# Reading a Helical Binder on the Surface of 5'-Deoxynucleotidase

## The surface being covered

The binder covers a face of the target built mostly from helices, with loops filling the gaps between them. The face is mixed in character: nonpolar side chains and tyrosines lie among arginines and acidic residues, so a binder must offer both greasy surface and well-placed charge. The target is a bacterial 5'-deoxynucleotidase, an enzyme that removes phosphate from deoxynucleotides. The structures and the binding outcomes described here all come from computation; none was measured in a laboratory.

Target sequence: MLEKLIDFFMKVLRLKRVPRSGWIYYGVRDPETVASHSFNVAFLSLILCEILKKEREIDCEKVLKMAILHELGEVELGDIHFEGRRLIGDAVEEGERRAVKEILEEAGLSSLYPVWEEFERAESFEANLVRALDKIDLYLTALDYEETGIKRLDAFWKTGANRKHFGVHPLIEKIFKILKERRDG

Starting binder sequence: SEKEEVLEILREMAIKLLILHKDKNYYEYKAYRNPGDDNYRYMYYYREREYYRFQRNFYAILRIYDELS

The predicted pose of the binder on its target:
């Protein structure tokens, strides 16, 4: 029903107000929202997919869907940074899966759940590409925060945890290397 | 120990953060479904401010805890 679809759109609007908790953790006072992050991940995914499809088969429609959907759990749970998730354990992850599934079912959009779940499993090339670009967005944002004087982020740059999926394609590793050189220079 | 005490506080705060987020969403939905009911809109804005204030405090304390590690 159209009323249920509008209710779903109203829930998704929350992402426009949910701050990125990872930046709060590093002491950024007015960080970007989950929605602003998700837009840039989708943008990077579009561009990288156009470049890489010249070399190999990629389901670019699915890549874009993953990029748009990957933060949908934040609608119900808020953005709980991975450091906070480790305090609570696996219950948060299962709660997120249940919340995403229910939100999509209520809207009559259950066909999107496998795409969201594929991103979460991180086993396909498409999922690993989106996960890598999700983290590339973090480094782009960190450079912007440092260059505009919002916050020095030395501890963020020191951790290797955000680089797990950069091996998905050599272009990602090259992009990161250039970003780190820009920061260090 | 001090570190274990802070960890227990952080666990309780993480659970409360989830509860505050859920409460905020409840009043947001009620305000949406009941336009013109100022009580639901007031409660939504109150819960929203409470959630974000608590969130900032939680992550500040978590950062301190991580530095002690």
């Amino acid at each position: 029903m159209l009323e249920k679809l509008i209710d779903f759109f109203m829930k998704v609007l929350r992402l426009k107000r949910v701050p990125r908790s990872g930046w709060i953790y590093y002491g950024v006072r007015d960080p970007e929202t989950v929605a602003s992050h998700s837009f840039n991940v989708a943008f990077l995914s579009l561009i990288l997919c156009e470049i890489l499809k010249k070399e190999r088969e990629i389901d670019c429609e699915k890549v874009l869907k993953m990029a748009i959907l990957h933060e949908l759990g934040e609608v119900e749970l808020g953005d709980i940074h991975f450091e906070g998730r480790r305090l609570i354990g696996d219950a948060v992850e299962e709660g997120e899966r249940r919340a995403v599934k229910e939100i999509l079912e209520e809207a009559g959009l259950s066909s999107l759940y496998p795409v969201w779940e594929e991103f979460e499993r991180a086993e396909s090339f498409e999922a690993n590409l989106v996960r890598a670009l999700d983290k590339i967005d973090l480094y782009l944002t960190a450079l912007d925060y440092e260059e505009t004087g919002i916050k020095r982020l030395d501890a963020f740059w020191k951790t290797g945890a955000n680089r797990k999926h950069f091996g998905v394609h050599p272009l990602i590793e090259k992009i990161f290397k250039i970003l780190k050189e820009r920061r260090d220079g | 120990s001090e570190k274990e005490e802070v960890l227990e506080i952080l666990r309780e705060m993480a659970i409360k953060l989830l509860i505050l987020h859920k409460d905020k969403n409840y009043y947001e939905y009620k305000a949406y479904r009941n336009p013109g009911d100022d009580n639901y809109r007031y409660m939504y804005y109150y819960r929203e401010r409470e959630y974000y204030r608590f969130q900032r405090n939680f992550y500040a304390i978590l950062r301190i805890y991580d530095e002690l590690s």

The binder is a small protein of 69 residues that meets the target with two helices. In the starting model, helix 1 ran past the target's Leu87, Ile88 and Ile80, then the stretch from Val75 to Gly78, and finally Arg14, Met10 and Asp7. Helix 2 placed Glu48 against the target's Arg17, Tyr59 among Ser21, Ile24, Tyr25 and His81, and Asp66 beside Tyr25 and Arg86. Each step below made one substitution in the parent, meaning the best design so far.

## Helix 2 beside Ile24, Tyr25 and Arg86

The first step was Y65F, in helix 2 of the binder. Predicted binding was essentially unchanged, and the parent was kept. Neither Tyr65 nor its replacement made a lasting contact with the target. The substitution removes only a hydroxyl group, and that group probably had no job at the interface. Elsewhere, the binder's Arg33 lost its salt bridge with the target's Glu3, with no visible cost.

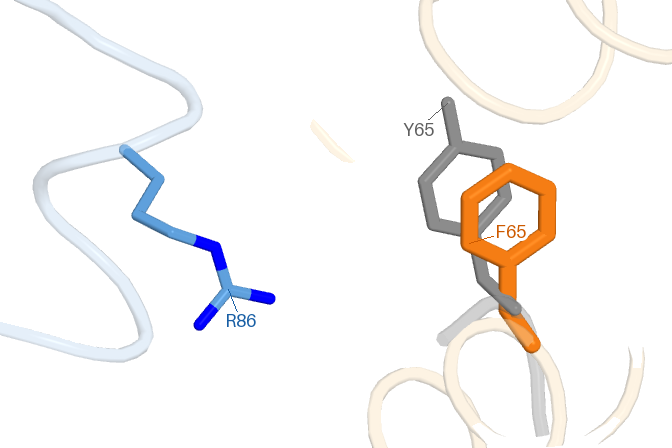
Close-up of Y65F, with the old side chain in gray, the new one in orange and the target's Arg86 in blue. Dashes in these pictures mark polar contacts in a single prediction; the text follows the consensus of the predictions, so the two can differ.

Next came D66E, one position along the same helix. It was computed to be unfavorable, so the parent stayed in place. Asp66 had hydrogen-bonded to the target's Tyr25, rested against its ring and formed a salt bridge with Arg86, despite sitting near the like-charged Glu83. Glutamate keeps the charge but is longer. The model of the variant was too uncertain to show its contacts, but the crowded site may suit the shorter acid better.

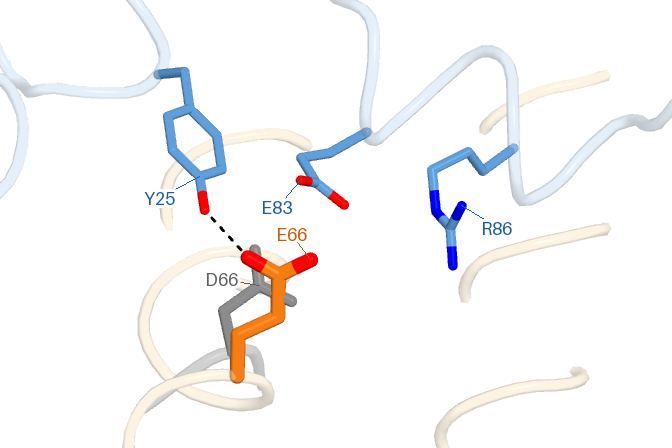
Close-up of D66E with the target's Tyr25, Glu83 and Arg86.

The third step, Q55E, put a negative charge in the middle of helix 2. Predicted binding did not change appreciably, and Gln55 remained in the parent. Both side chains lay against the target's Ile24. They are nearly the same size, and no charged partner appeared for the glutamate, which may be why the new charge neither helped nor hurt.

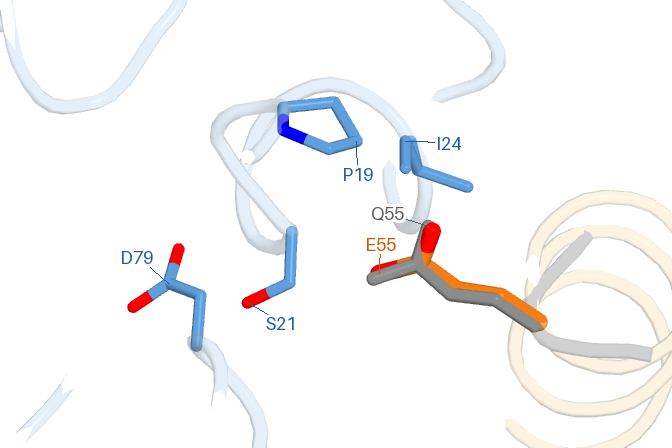
Close-up of Q55E with the target's Pro19, Ser21, Ile24 and Asp79.

## Helix 1 against the Val75–Gly78 stretch

H21F changed a residue of helix 1 that faces the target's Val75–Gly78 stretch. Predicted binding was improved, and the variant became the new parent. His21 had hydrogen-bonded to the backbone of the target's Val75, Glu76 and Gly78 while resting on Glu76, Leu77 and Gly78. Phe21 gave up those hydrogen bonds but spread over Val18, Val75, Glu76, Leu77 and Gly78. The broader nonpolar contact is a likely source of the gain.

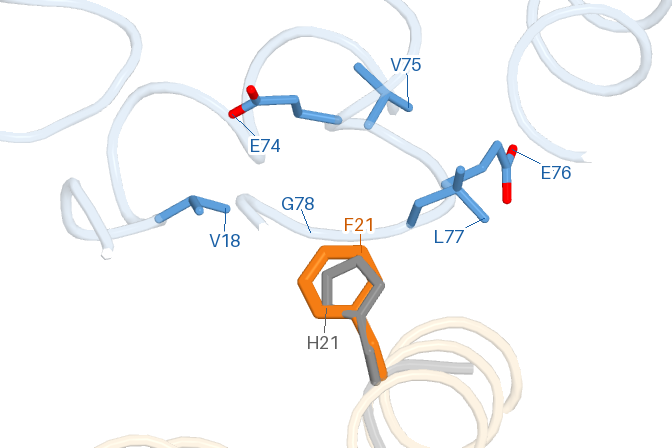
Close-up of H21F with the target's Val18, Glu74, Val75, Glu76, Leu77 and Gly78.

With Phe21 in place, the next step tested N25E, one turn further along helix 1. It was expected to reduce affinity greatly, and the parent was retained. Asn25 had touched and hydrogen-bonded to the target's Arg14, and had also hydrogen-bonded to the backbone of Val75. Glu25 formed a salt bridge with Arg14 but lost the bond to Val75 and came close to Glu76, another negative charge. Repulsion there may have outweighed the new salt bridge. The binder's Lys22 did pair with Glu76 in this model, but that was evidently not enough to compensate.

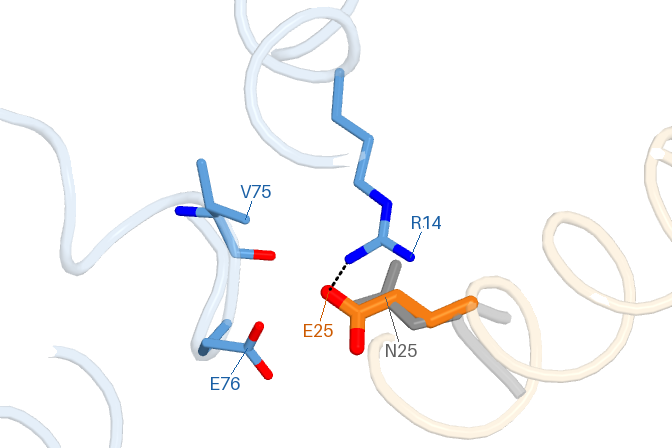
Close-up of N25E with the target's Arg14, Val75 and Glu76.

## The Gly78–Asp79 loop, Met10 and the Glu83 side

Y51D placed an acid in helix 2, near the loop holding the target's Gly78 and Asp79. Predicted binding was greatly reduced, and Tyr51 stayed. In the parent this tyrosine only grazed the loop, so its contacts alone do not account for so large a loss. The variant's model was too unsettled to interpret in detail. A negative charge near Asp79 is one possible problem.

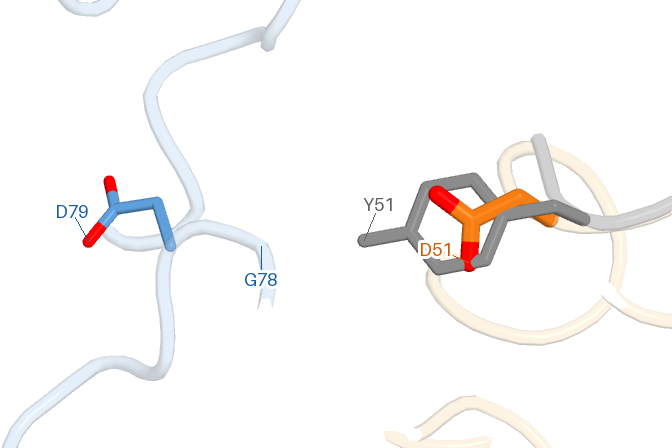
Close-up of Y51D with the target's Gly78 and Asp79.

Y32P then changed a residue near the end of helix 1. The computed effect was close to nil, and the parent was not replaced. Tyr32 had hydrogen-bonded to the target's Asp7 and rested on Met10, while Pro32 held neither contact. Proline is often disruptive within a helix, so the neutral result is surprising, and the contacts do not explain it. At the least, the tyrosine's own contacts seemed to contribute little.

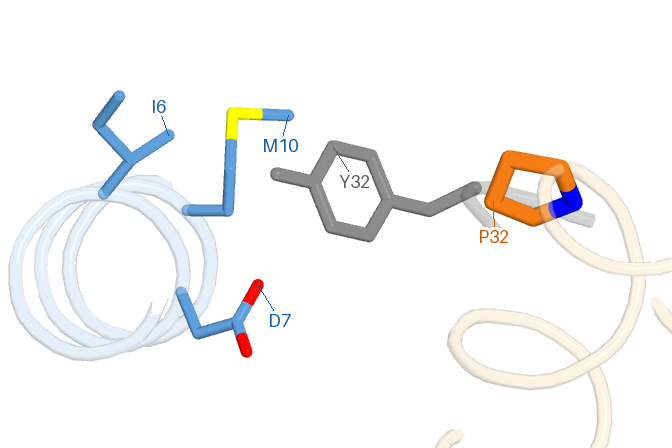
Close-up of Y32P with the target's Ile6, Asp7 and Met10.

The following step, L62E, was computed to be unfavorable, and the parent carried on with Leu62. This helix 2 leucine had been in contact with the target's Tyr25, Glu83 and Leu87. Glu62 kept Tyr25 and Glu83 and gained a hydrogen bond to His81, but lost Leu87. The binder's Arg11 and Phe58 also let go of Leu87, and Asp66 lost its salt bridge with Arg86. Placing a negative charge beside Glu83, where a nonpolar side chain had been, plausibly explains part of the loss.

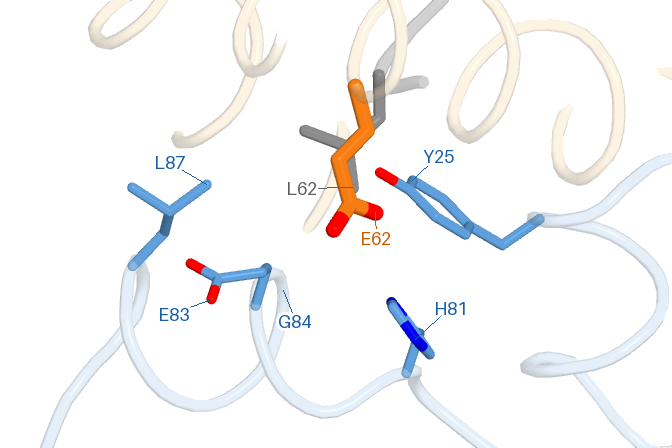
Close-up of L62E with the target's Tyr25, His81, Glu83, Gly84 and Leu87.

## Helix 1 and the loop again

F21N returned to position 21 with a small polar side chain. Predicted binding stayed about level with the parent, which kept Phe21. The asparagine lost the broad contact made by the phenylalanine but hydrogen-bonded to the backbone of the target's Glu76 and Leu77. Those bonds may have made up for the lost nonpolar surface. The site therefore seems to accept more than one kind of chemistry.

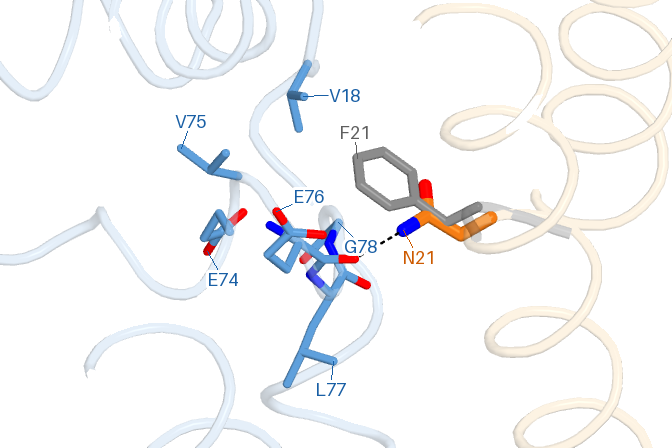
Close-up of F21N with the target's Val18, Glu74, Val75, Glu76, Leu77 and Gly78.

L18Q exchanged a nonpolar side chain of helix 1 for a polar one. It was predicted to leave affinity about where it was, and Leu18 was kept. The leucine had touched the target's Leu77, Ile80 and Ile88, whereas the glutamine held only Ile80. The binder's Glu48 also lost its salt bridge with Arg17. Nothing in the contacts shows what offset these losses.

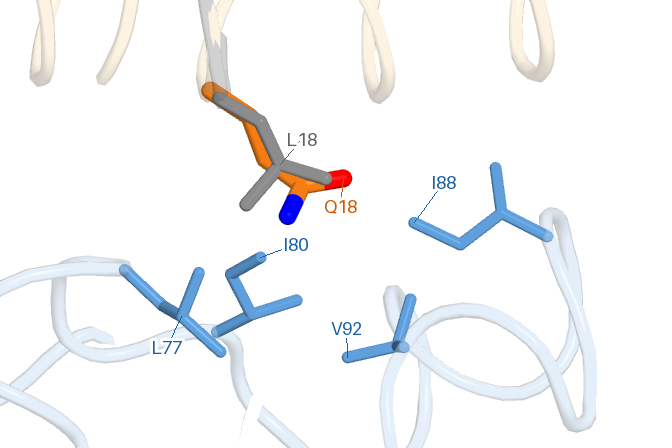
Close-up of L18Q with the target's Leu77, Ile80, Ile88 and Val92.

Y51F revisited the position beside the Gly78–Asp79 loop. Predicted binding was unchanged to any meaningful degree, and the parent stood. Phe51 made no lasting contact with the target, and the binder's Leu62 lost its touch on Leu87. Since the hydroxyl could be removed without penalty, it was probably not what suffered in Y51D. An uncharged aromatic ring seems sufficient here.

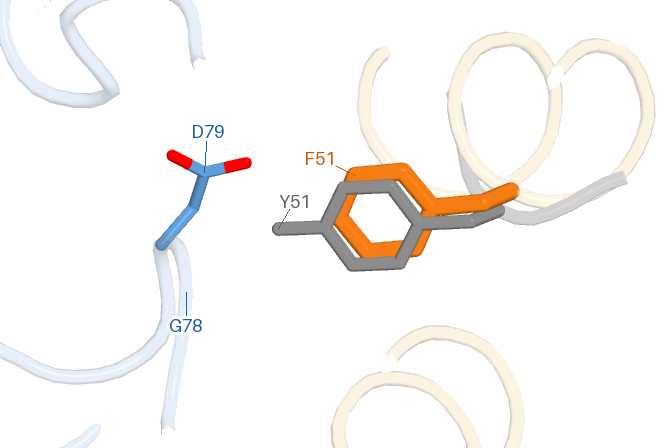
Close-up of Y51F with the target's Gly78 and Asp79.

## Position 63 over Tyr25 and Tyr26

R63D reversed the charge of a helix 2 residue lying over two target tyrosines. It was computed to be strongly unfavorable, and Arg63 stayed in the parent. The arginine had rested on the target's Tyr25 and Tyr26 and hydrogen-bonded to the backbone of Tyr25. No dependable contacts could be read for Asp63. A short, charged side chain is probably poorly suited to covering the tyrosine rings.

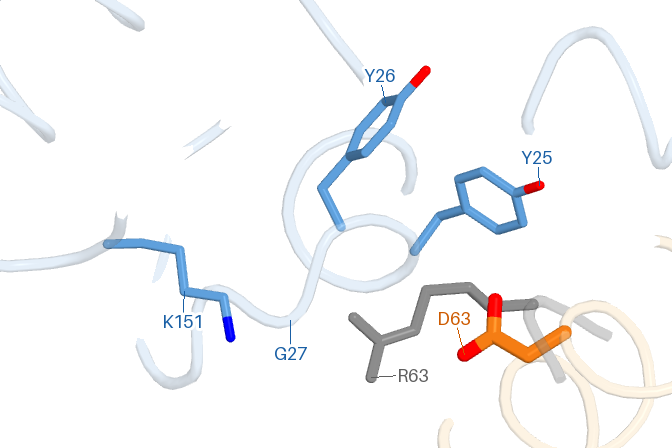
Close-up of R63D with the target's Tyr25, Tyr26, Gly27 and Lys151.

R63Y tried an aromatic residue at the same place. This substitution was expected to enhance affinity, and it was adopted into the parent. Tyr63 lost the hydrogen bond to the backbone of Tyr25 but stayed against Tyr25 and Tyr26 and reached Ala155 as well. Contact between aromatic rings likely suits this patch. The gain came even though the binder's Arg11 no longer touched Leu87.

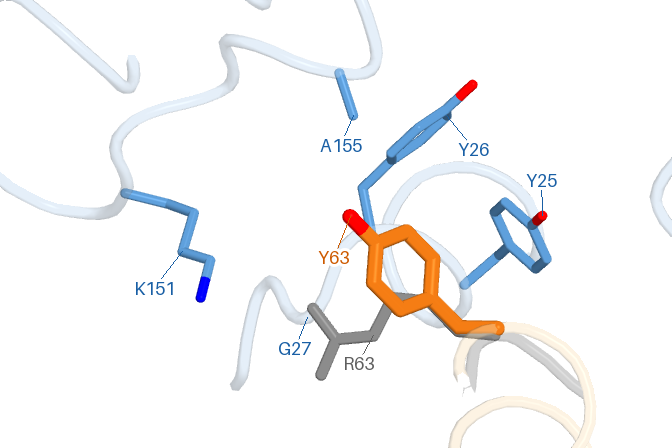
Close-up of R63Y with the target's Tyr25, Tyr26, Gly27, Lys151 and Ala155.

## Helix 1 from Leu87 to Met10

L7M, near the start of helix 1, came next. Predicted binding held steady, and the parent, now carrying Phe21 and Tyr63, was left as it was. Leu7 had only brushed the target's Leu87, while Met7 settled against it. In exchange, the binder's Arg11 lost its hydrogen bond to the backbone of Leu87. The gain and the loss may have roughly cancelled.

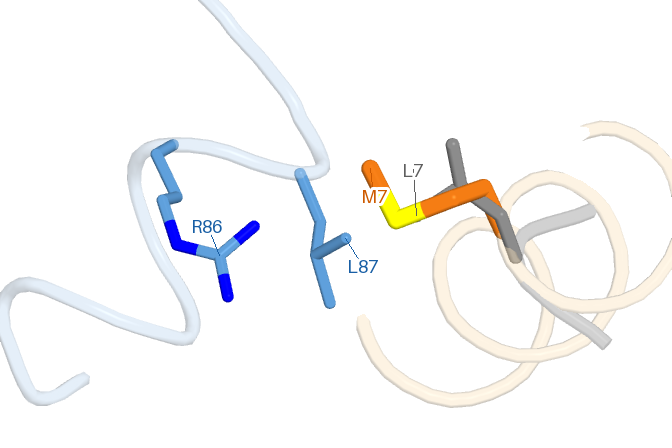
Close-up of L7M with the target's Arg86 and Leu87.

F21H put the original histidine back into the improved parent. Predicted binding was reduced, so Phe21 was retained. His21 touched the target's Leu77 and Gly78 and hydrogen-bonded to the backbone of Gly78, but it lost the phenylalanine's contacts with Val18, Val75 and Glu76. This agrees with the earlier H21F result: here, too, the histidine's hydrogen bonding did not seem to repay the lost coverage.

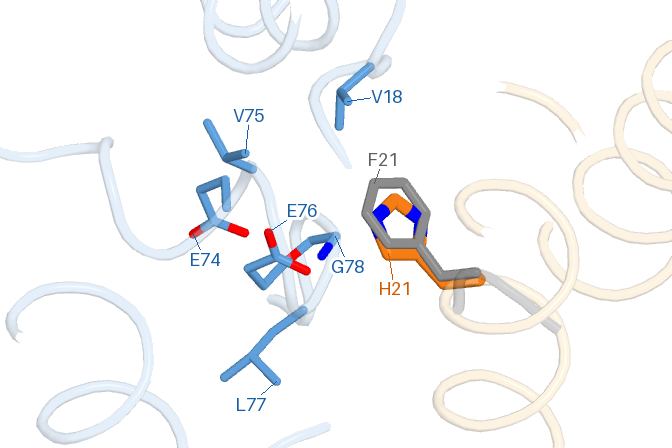
Close-up of F21H with the target's Val18, Glu74, Val75, Glu76, Leu77 and Gly78.

A14L enlarged a small side chain on the face of helix 1 that meets the target's Leu87 and Ile88. It was computed to be favorable and became part of the parent. Leu14 kept both of those contacts and added Ile80. A larger nonpolar side chain probably fills this greasy patch better than alanine's single methyl group. The binder's Arg11 regained contact with Leu87, while Leu18 lost Ile88 and Tyr63 lost Ala155.

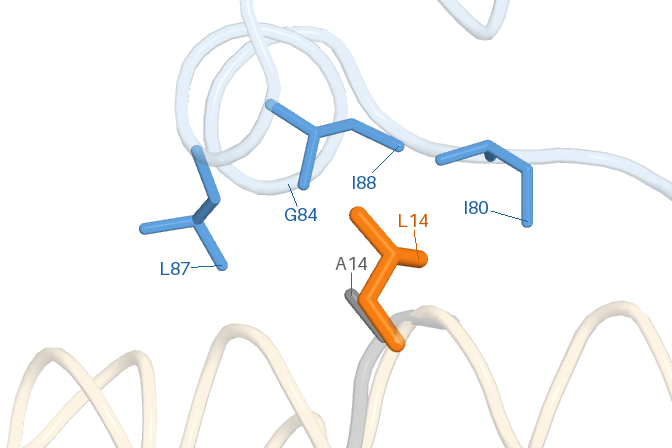
Close-up of A14L with the target's Ile80, Gly84, Leu87 and Ile88.

Y32W returned to the end of helix 1 with a bulkier aromatic residue. Its computed effect was negligible, and Tyr32 remained. Trp32 touched the target's Ile6 as well as Met10 and hydrogen-bonded to Asp7, whereas the parent's Tyr32 touched only Met10. The extra contacts brought no predicted benefit. Loss of the salt bridge between the binder's Asp66 and the target's Arg86 may have offset them.

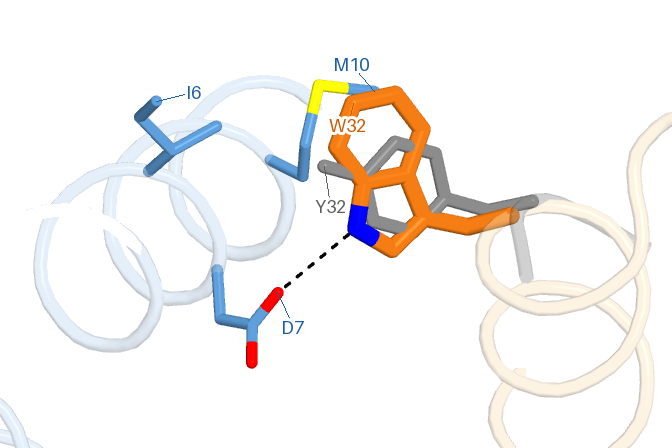
Close-up of Y32W with the target's Ile6, Asp7 and Met10.

## The final design

The last parent was the overall best. It differed from the start by H21F, R63Y and A14L, and its predicted binding was far better than that of the starting design.

Final binder sequence: SEKEEVLEILREMLIKLLILFKDKNYYEYKAYRNPGDDNYRYMYYYREREYYRFQRNFYAILYIYDELS

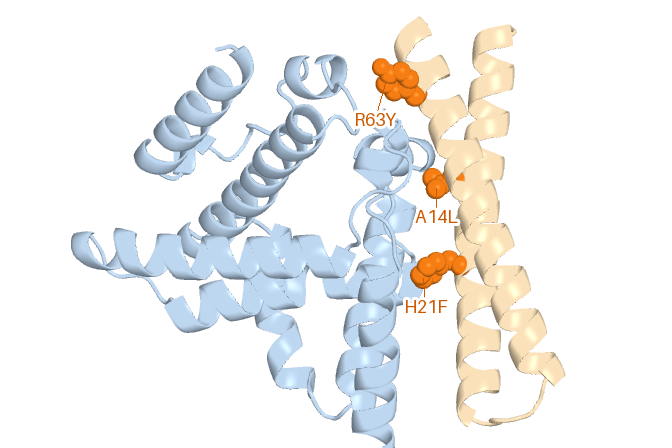
The whole final complex, with the target in pale blue, the binder in pale orange and the side chains that differ from the start shown as orange spheres.

## What this target wants from a binder

The predictions favored nonpolar side chains on helix 1 where it meets the target's Ile80, Leu87 and Ile88. Leucine at position 14 was better than alanine, but position 18 tolerated glutamine, so not every site on this face is equally demanding. At position 21, beside Val75–Gly78, phenylalanine outperformed histidine in both comparisons. Asparagine matched phenylalanine, so an aromatic ring is a good choice there but not the only one.

On helix 2, position 63 favored tyrosine over arginine against Tyr25 and Tyr26, and aspartate was strongly disfavored. Position 62 favored leucine over glutamate near Glu83 and Leu87. Position 66 favored aspartate over the longer glutamate beside Tyr25 and Arg86.

New negative charge needs care. It was predicted to be costly at positions 25, 51, 62 and 63, yet harmless at 55, so local surroundings matter more than a blanket rule. Asparagine suited position 25, near both Arg14 and Glu76, and an uncharged aromatic residue sufficed at position 51. Positions 7, 32 and 65 were insensitive to the substitutions tried, which makes them less promising places to seek large gains. Finally, a longer list of contacts did not guarantee better predicted binding, as Y32W showed.